Scientist: The target is a fimbrial-type adhesion domain-containing protein from Erwiniaceae, possibly a single domain of it: MNRKSAFKASLLAASMMSAHVFAASTVTFQGEVATQTCSISINSTTNAVVLMPTIPLSDLYTASTTTTAVGNSAGLTPFTISVTGCTPSNSAVTMYPEFLGTSVDTSTYALGNTASSDAATGVGIALYSDSTGMNQINLNGVTRGAAMTLAANSTSATVTYSAKYMATSATTTAGRVTGVAQYTLSYL

The starting minibinder is: MSEEERERNRDRRYYALYLYKNLDLDEEERELIEDILDNDRPITDEEFEELQEIFEEKVREYLEEQQ

Predicted structure:
């Protein structure tokens, strides 16, 4: 009399376990083939280092405390994105800078700290698609920045972005901070 | 001052500091930025607009020299 009850219990347990998600390892290659192209650079160089100011850790504290809050930011540093050597067109062309962070903090979407020695902890670098730190680029995989426009009959254009240090944890330590992103230009 | 206003003012001070350290400023520009950096009062919208104009002009001049 109990044999069929045991089978029903097993089926119910199995159905509850079927909600588990299994992930496989993958590698993804992404890119774009376009009919016209520009050269893109940051601060007019191809392997730019944007030197940010040294800031006191207290600039990341919530006011009147000695503790950080996730998302607190400081050290606004503007930088330029230039496109050059573009094929001129009779009409304006819209393009998008795109970014891929080497390491990204998933709670803040800031670049993770990849400094090799004396690294700060709980601090990353947020990118902004404006010069004043107003419009954060929420890095998640290949991430599009703000549109930039190549004027009709022009071969170059510039826009100004910015970076800030950002607390990625309520517990932080002082140290070196390095954020690394690949960047490219999308015409689509 | 709210947290948001405090953060904005801190960003403006770092912006001013960036310009002061990294740009080739004339006397008038240098005096403006030094006045901003030498006191604790919040940077006004008008002062910040002046800083942005300085930055834009210096970027334009640099790019013209590269062309």
């Amino acid at each position: 009399m109990n044999r069929k009850s045991a089978f029903k219990a097993s089926l119910l347990a199995a159905s509850m376990m079927s909600a588990h998600v299994f992930a496989a390892s993958t590698v993804t290659f992404q890119g774009e083939v376009a009919t016209q192209t520009c050269s893109i650079s940051i601060n007019s160089t191809t392997n730019a280092v944007v030197l940010m100011p040294t800031i006191p850790l207290s600039d990341l504290y919530t006011a009147s405390t000695t503790t950080t809050a996730v998302g607190n930011s400081a050290g606004l540093t503007p930088f330029t994105i230039s496109v050059t050597g573009c094929t001129p067109s009779n009409s304006a062309v819209t393009m998008y800078p795109e970014f891929l962070g080497t390491s990204v903090d998933t709670s803040t979407y800031a670049l993770g700290n990849t400094a090799s020695s004396d690294a700060a902890t709980g601090v990353g670098i947020a990118l902004y698609s404006d010069s004043t730190g107003m419009n954060q680029i929420n890095l998640n995989g290949v991430t599009r920045g703000a549109a930039m426009t190549l004027a009709a009959n022009s071969t170059s254009a510039t826009v100004t972005y910015s970076a800030k240090y950002m607390a990625t944890s309520a517990t932080t330590t002082a140290g070196r901070v390095t954020g690394v992103a690949q960047y490219t230009l999308s015409y689509l | 001052m709210s947290e948001e206003e405090r953060e904005r003012n801190r960003d403006r001070r770092y912006y001013a500091l960036y310009l002061y350290k990294n740009l080739d400023l004339d006397e008038e520009e240098r005096e403006l930025i030094e006045d901003i950096l030498d006191n604790d009062r919040p940077i006004t919208d008008e002062e910040f607009e002046e800083l942005q104009e300085i930055f834009e002009e210096k970027v334009r001049e640099y790019l013209e020299e590269q062309q």

All structures and outcomes here are predictions, not measurements.

The first mutant changes the binder's D to T at position 11, Y to F at 14 and 18, all in helix 1, and F to H at 55 in helix 3. Is it worth synthesizing for tighter binding?

Colleague: No, it is predicted to bind worse. Neither design docks reliably, so contacts cannot explain why. The starting design remains our reference.

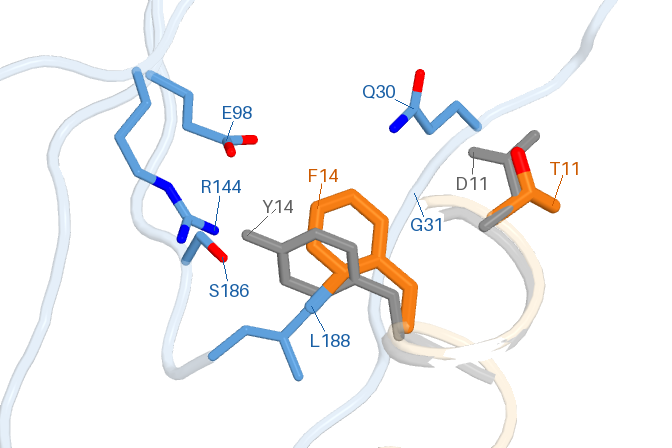
Y to F at 14 and D to T at 11 are overlaid near target E98, R144 and L188, with old side chains gray, new ones orange and target residues blue. Dashes in these pictures mark polar contacts in a single prediction; only those that persist from model to model count as bonds in the text.

Scientist: Is the effect of Y to Q at position 15, in helix 1, positive, negative or null?

Colleague: Negative for predicted affinity. Again, neither residue has dependable contacts to interpret.

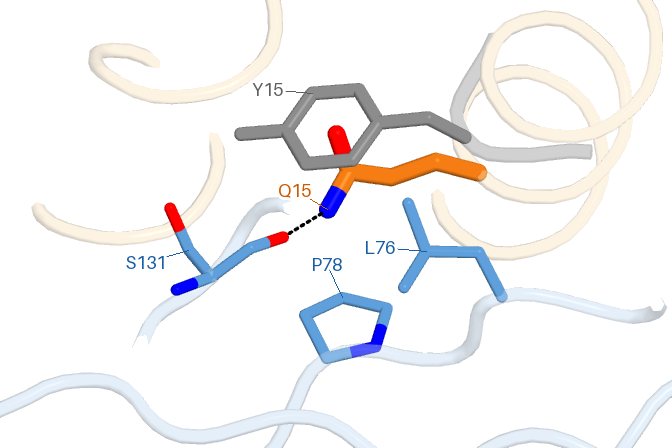
Y to Q at 15 is shown with target L76, P78 and S131.

Scientist: Will R to N at position 10, in the same helix, let the binder engage more strongly?

Colleague: Yes, more strongly in the prediction, and this becomes the reference. The binder now has a defined placement, where N10 hydrogen-bonds to target D59 and the G75 backbone and rests against A74. A short amide, able to donate and accept hydrogen bonds, may fit here better than a long arginine.

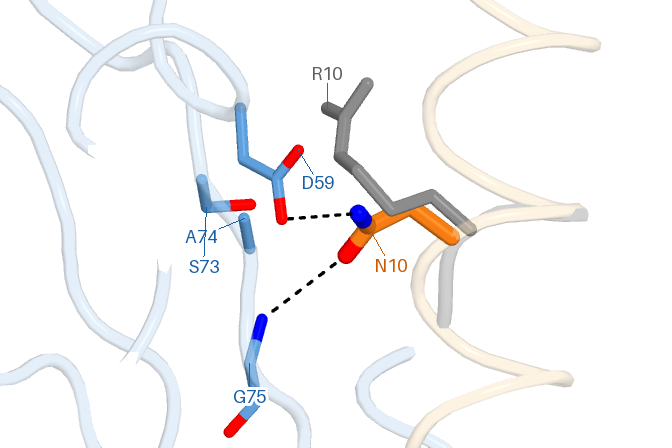
R to N at 10 is shown with target D59, A74 and G75.

Scientist: Binder Y14 lies against target P53, I55, G75 and L76 and hydrogen-bonds to D59. Y15 meets target L76, P78 and S131, L63 meets T158, and Q67 has no regular partner. Do Y to H at 14, Y to F at 15, L to V at 63 and Q to L at 67 together make it stick better?

Colleague: No, predicted binding is much worse, and the placement becomes uncertain. Disturbing both tyrosines is a plausible cause, but no mutation can be singled out.

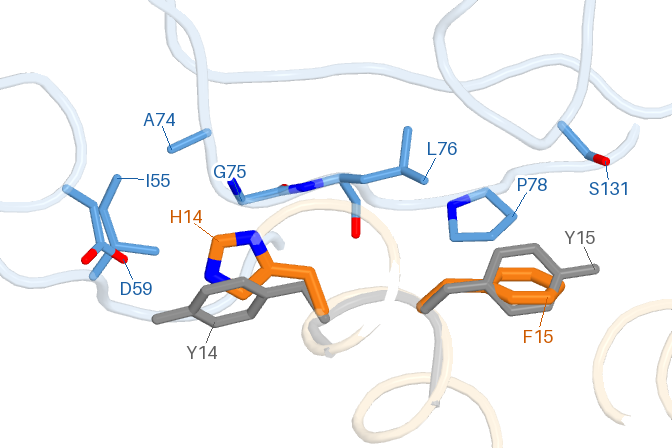
Y to H at 14 and Y to F at 15 are overlaid near target I55, L76 and P78.

Scientist: In helix 1, R6 hydrogen-bonds to the target's Y61 backbone and touches A63. Would R to A at position 6 be a step backward?

Colleague: Yes, modelled binding worsens sharply, with no reliable docking. Alanine cannot make that side-chain hydrogen bond, which suggests arginine anchors this end of the helix.

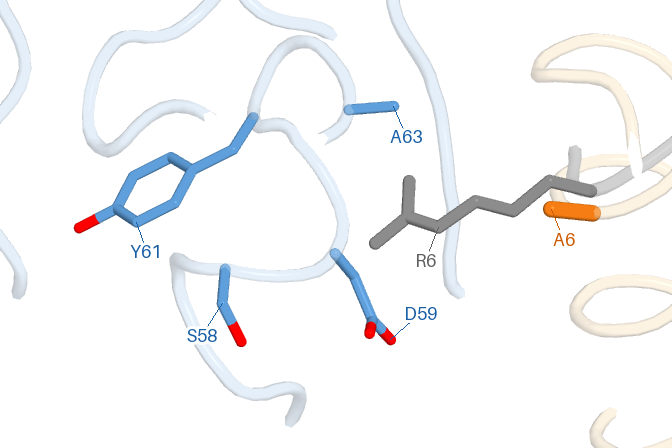
R to A at 6 is shown with target Y61 and A63.

Scientist: Besides the hydrogen bonds from R6 and N10, binder D11 touches target L76 and forms a salt bridge with K164, while V59 grazes target T158 and T160. How does combining R to Q at 6, N to V at 10, D to Y at 11 and V to T at 59 alter the interaction?

Colleague: The predicted interaction is greatly diminished, and no clear arrangement survives. Losing several polar links at once probably contributes.

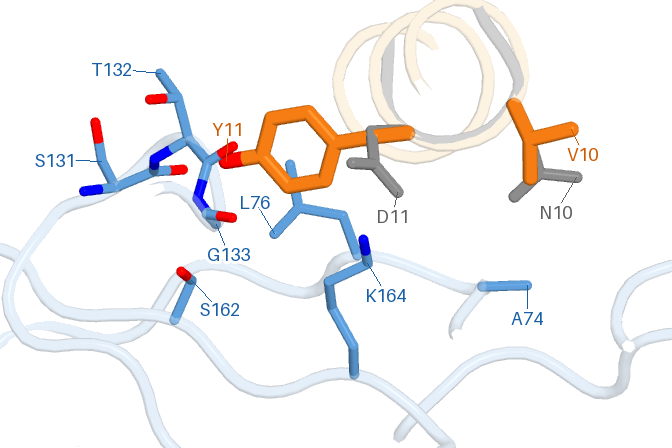
D to Y at 11 and N to V at 10 are overlaid near target A74, L76 and K164.

Scientist: Y15 sits against target L76, P78 and S131. Is Y to L at position 15 worth making?

Colleague: No, it is expected to bind worse, and its placement is unresolved. Leucine is still hydrophobic, so this patch may need tyrosine's flat ring or its reach.

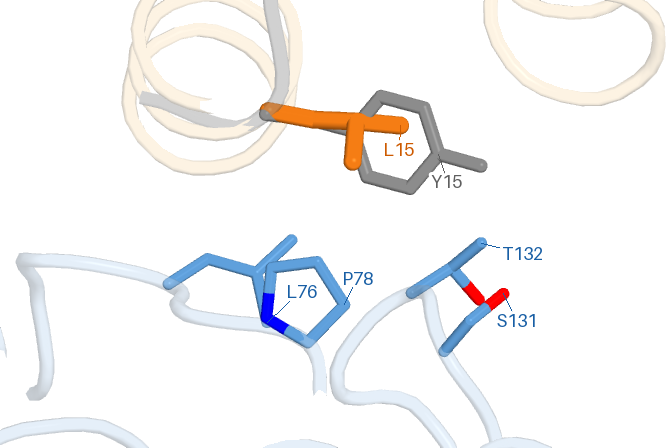
Y to L at 15 is shown with target L76, P78 and S131.

Scientist: Binder Y18 also touches target P78, and Y62 in helix 3 hydrogen-bonds to target S44. Take Y to A at 15, Y to M at 18, V to Y at 59 and Y to H at 62. Is the effect positive, negative or null?

Colleague: Strongly negative for computed affinity, with no settled docking. Removing both rings from target P78 could be responsible, though the helix 3 mutations may matter too.

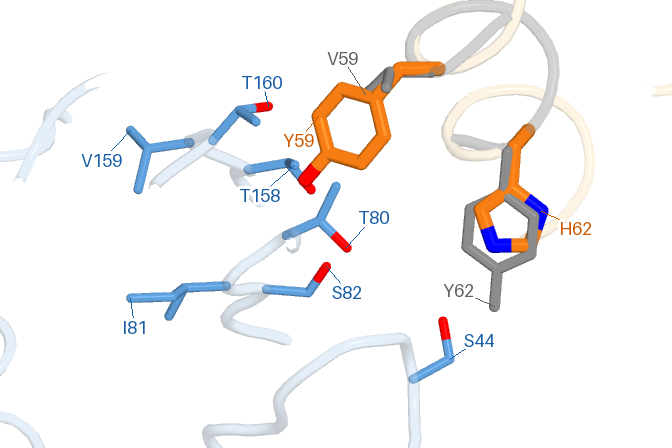
Y to H at 62 and V to Y at 59 are overlaid near target S44, T158 and T160.

Scientist: E7 in helix 1 touches and hydrogen-bonds to target S73 and forms a salt bridge with K164. Will E to F at position 7 strengthen engagement?

Colleague: Yes, predicted binding is far stronger, making this the reference. F7 lies against target N72. Binder F55 gains contact with target S131, while N10 loses target A74. The ring may bury more surface, and exposed salt bridges often contribute little because water competes for the charges.

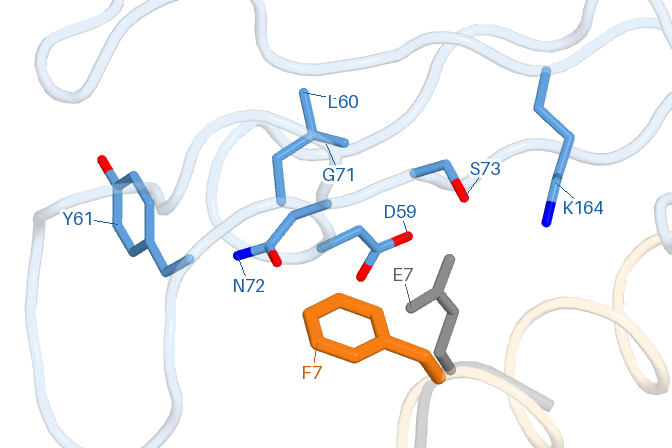
E to F at 7 is shown with target N72, S73 and K164.

Scientist: With F7 against target N72, does F to Y at position 7 make the binder stick better?

Colleague: No, it makes modelled binding worse. Tyrosine keeps that contact and adds hydrogen bonds to target N72 and the Y61 backbone, so the contacts alone don't explain it. Perhaps those bonds fail to repay stripping water from the hydroxyl.

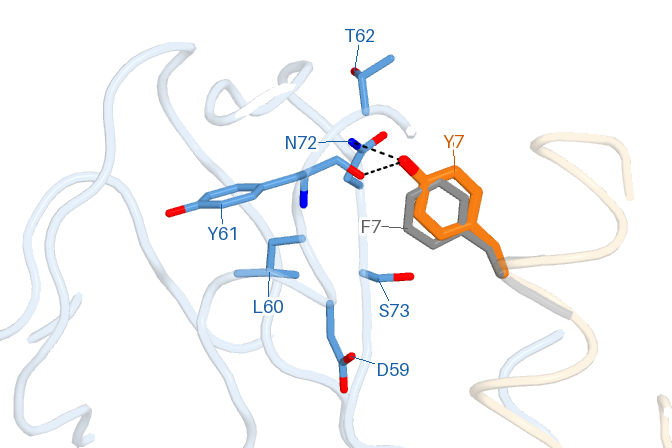
F to Y at 7 is shown with target Y61 and N72.

Scientist: Would replacing that same ring, F to K at position 7, be a step backward?

Colleague: Yes, predicted binding weakens. Lysine hydrogen-bonds to target N72 but loses the packing. Among the residues tried, this site seems to prefer a wholly nonpolar ring.

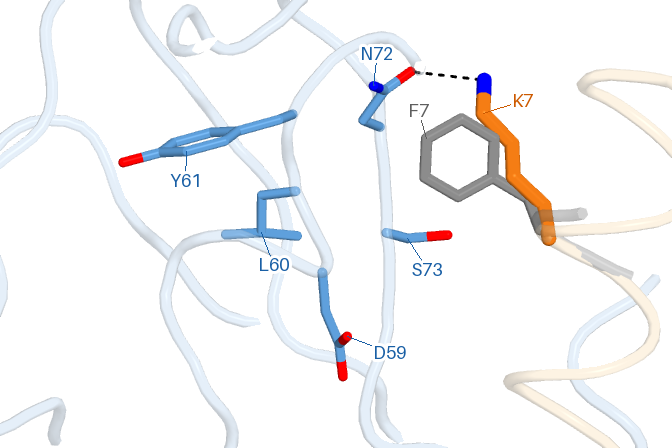
F to K at 7 is shown with target N72 and S73.

Scientist: Y14 covers target P53, I55, G75 and L76 and hydrogen-bonds to D59. State how Y to F at position 14 alters the interaction.

Colleague: The computed interaction is diminished. The ring covers the same residues, but the D59 bond disappears, as does binder F55's contact with target S131. The hydroxyl appears useful in this design.

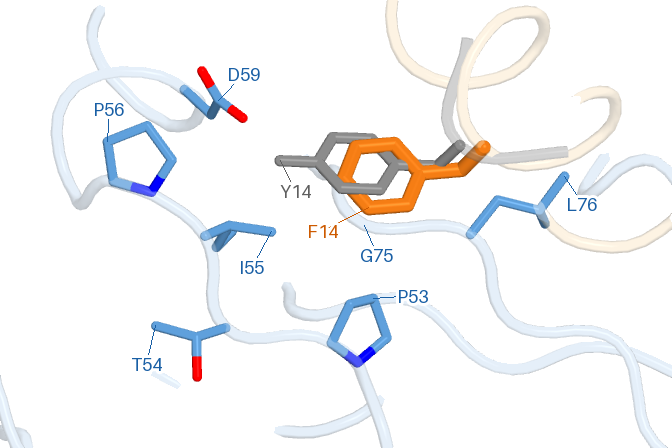
Y to F at 14 is shown with target P53, I55, D59 and L76.

Scientist: At that same tyrosine, is Y to K at position 14 worth synthesizing?

Colleague: No, it is predicted to bind far worse, without a dependable placement. Although lysine could in principle pair with target D59, it probably cannot replace a ring on this largely nonpolar patch.

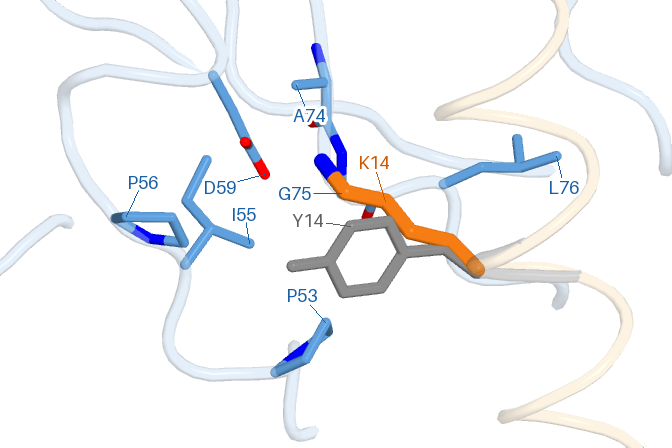
Y to K at 14 is overlaid near target I55, D59 and L76.

Scientist: Y18 touches target P78, and F55 touches P78, S131 and T160. V59 only brushes target T158 and T160, and Y62 bonds to S44. Is the effect of Y to W at 18, F to L at 55, V to Q at 59 and Y to W at 62 positive, negative or null?

Colleague: Positive for predicted affinity, and all four enter the reference. W18 keeps target P78 and hydrogen-bonds to its backbone, while L55 retains only T160. Q59 meets target T158 and hydrogen-bonds to T160. W62 spreads over target S82, T84, S156 and T158. Binder L63 gains target S156 and A157, and Q66 also reaches S156. Broader coverage of these small strand residues probably helps, but no single mutation can take the credit.

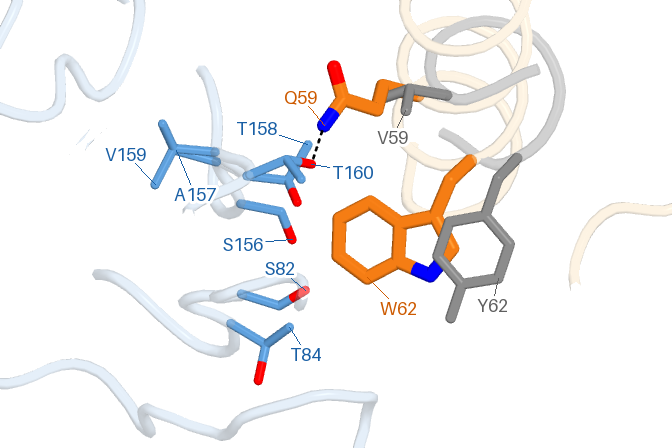
Y to W at 62 and V to Q at 59 are shown with target S82, T84, T158 and T160.

Scientist: N10 hydrogen-bonds to target D59 and the G75 backbone. Will N to Q at position 10 give stronger engagement?

Colleague: No, predicted binding is about as strong, so N10 stays. Glutamine loses G75 but touches D59 and bonds to its backbone. Binder Y14 also regains its bond to target D59, which the current reference lacks. These changes may offset each other.

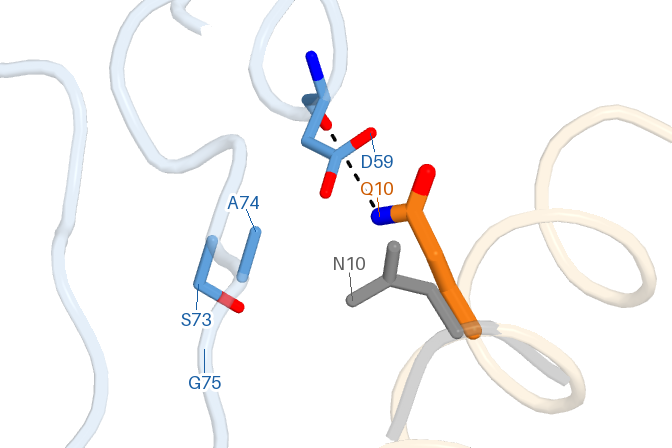
N to Q at 10 is shown with target D59 and G75.

Scientist: L23, in a binder loop, has no lasting target contact. Does L to P at position 23 make it stick better?

Colleague: No, modelled binding stays roughly where it was, and L23 is kept. Proline finds no partner either, and the loop presumably tolerates its rigidity.

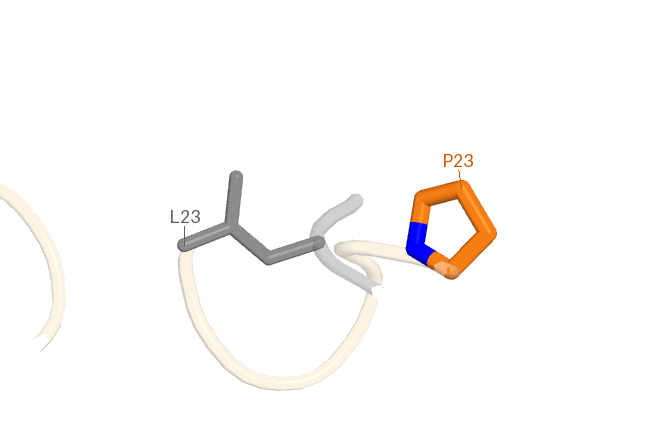
L to P at 23 is overlaid, with no target residue close enough to draw.

Scientist: E56 in helix 3 also lacks a consistent target partner. Would E to A at position 56 be a step backward?

Colleague: No, the prediction is more like standing still, probably because alanine also stays off the interface. The reference is unchanged.

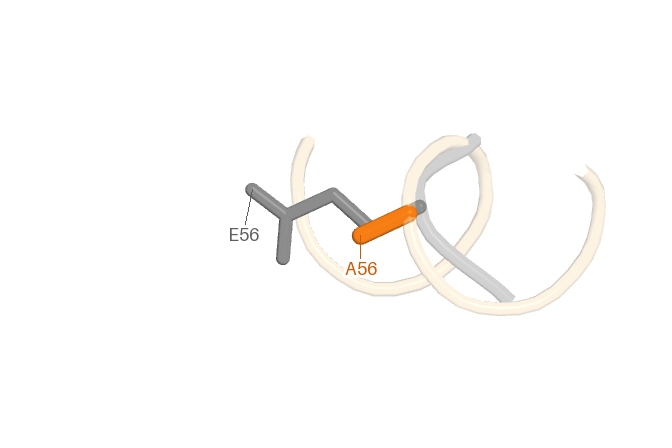
E to A at 56 is shown, with no target residue nearby.

Scientist: Which design is best overall?

Colleague: The one carrying F7, N10, W18, L55, Q59 and W62, predicted to bind far better than the start: MSEEERFRNNDRRYYALWLYKNLDLDEEERELIEDILDNDRPITDEEFEELQEILEEKQREWLEEQQ

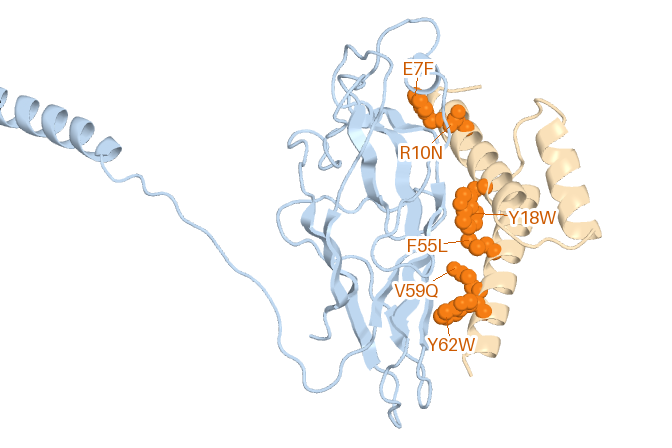
The final complex shows the target in pale blue, the binder in pale orange and the changed side chains as orange spheres.

Scientist: What does this target want from a binder?

Colleague: In helix 1, the predictions favor arginine at 6 for the target's Y61 backbone, a nonpolar ring at 7 against N72, and an amide at 10 beside D59. They favor tyrosines at 14 and 15 over target P53, I55, L76 and P78. Aspartate at 11 pairs with target K164, though its contribution is never isolated.

As a group, they favor tryptophan at 18 on target P78 with leucine at 55, glutamine at 59 and tryptophan at 62 along the target's serine- and threonine-rich strands.

They disfavor trimming the binder's R6, putting a charge or hydroxyl at 7, and replacing either tyrosine at 14 or 15. The mutations away from the interface, at 23 and 56, offer no predicted gain.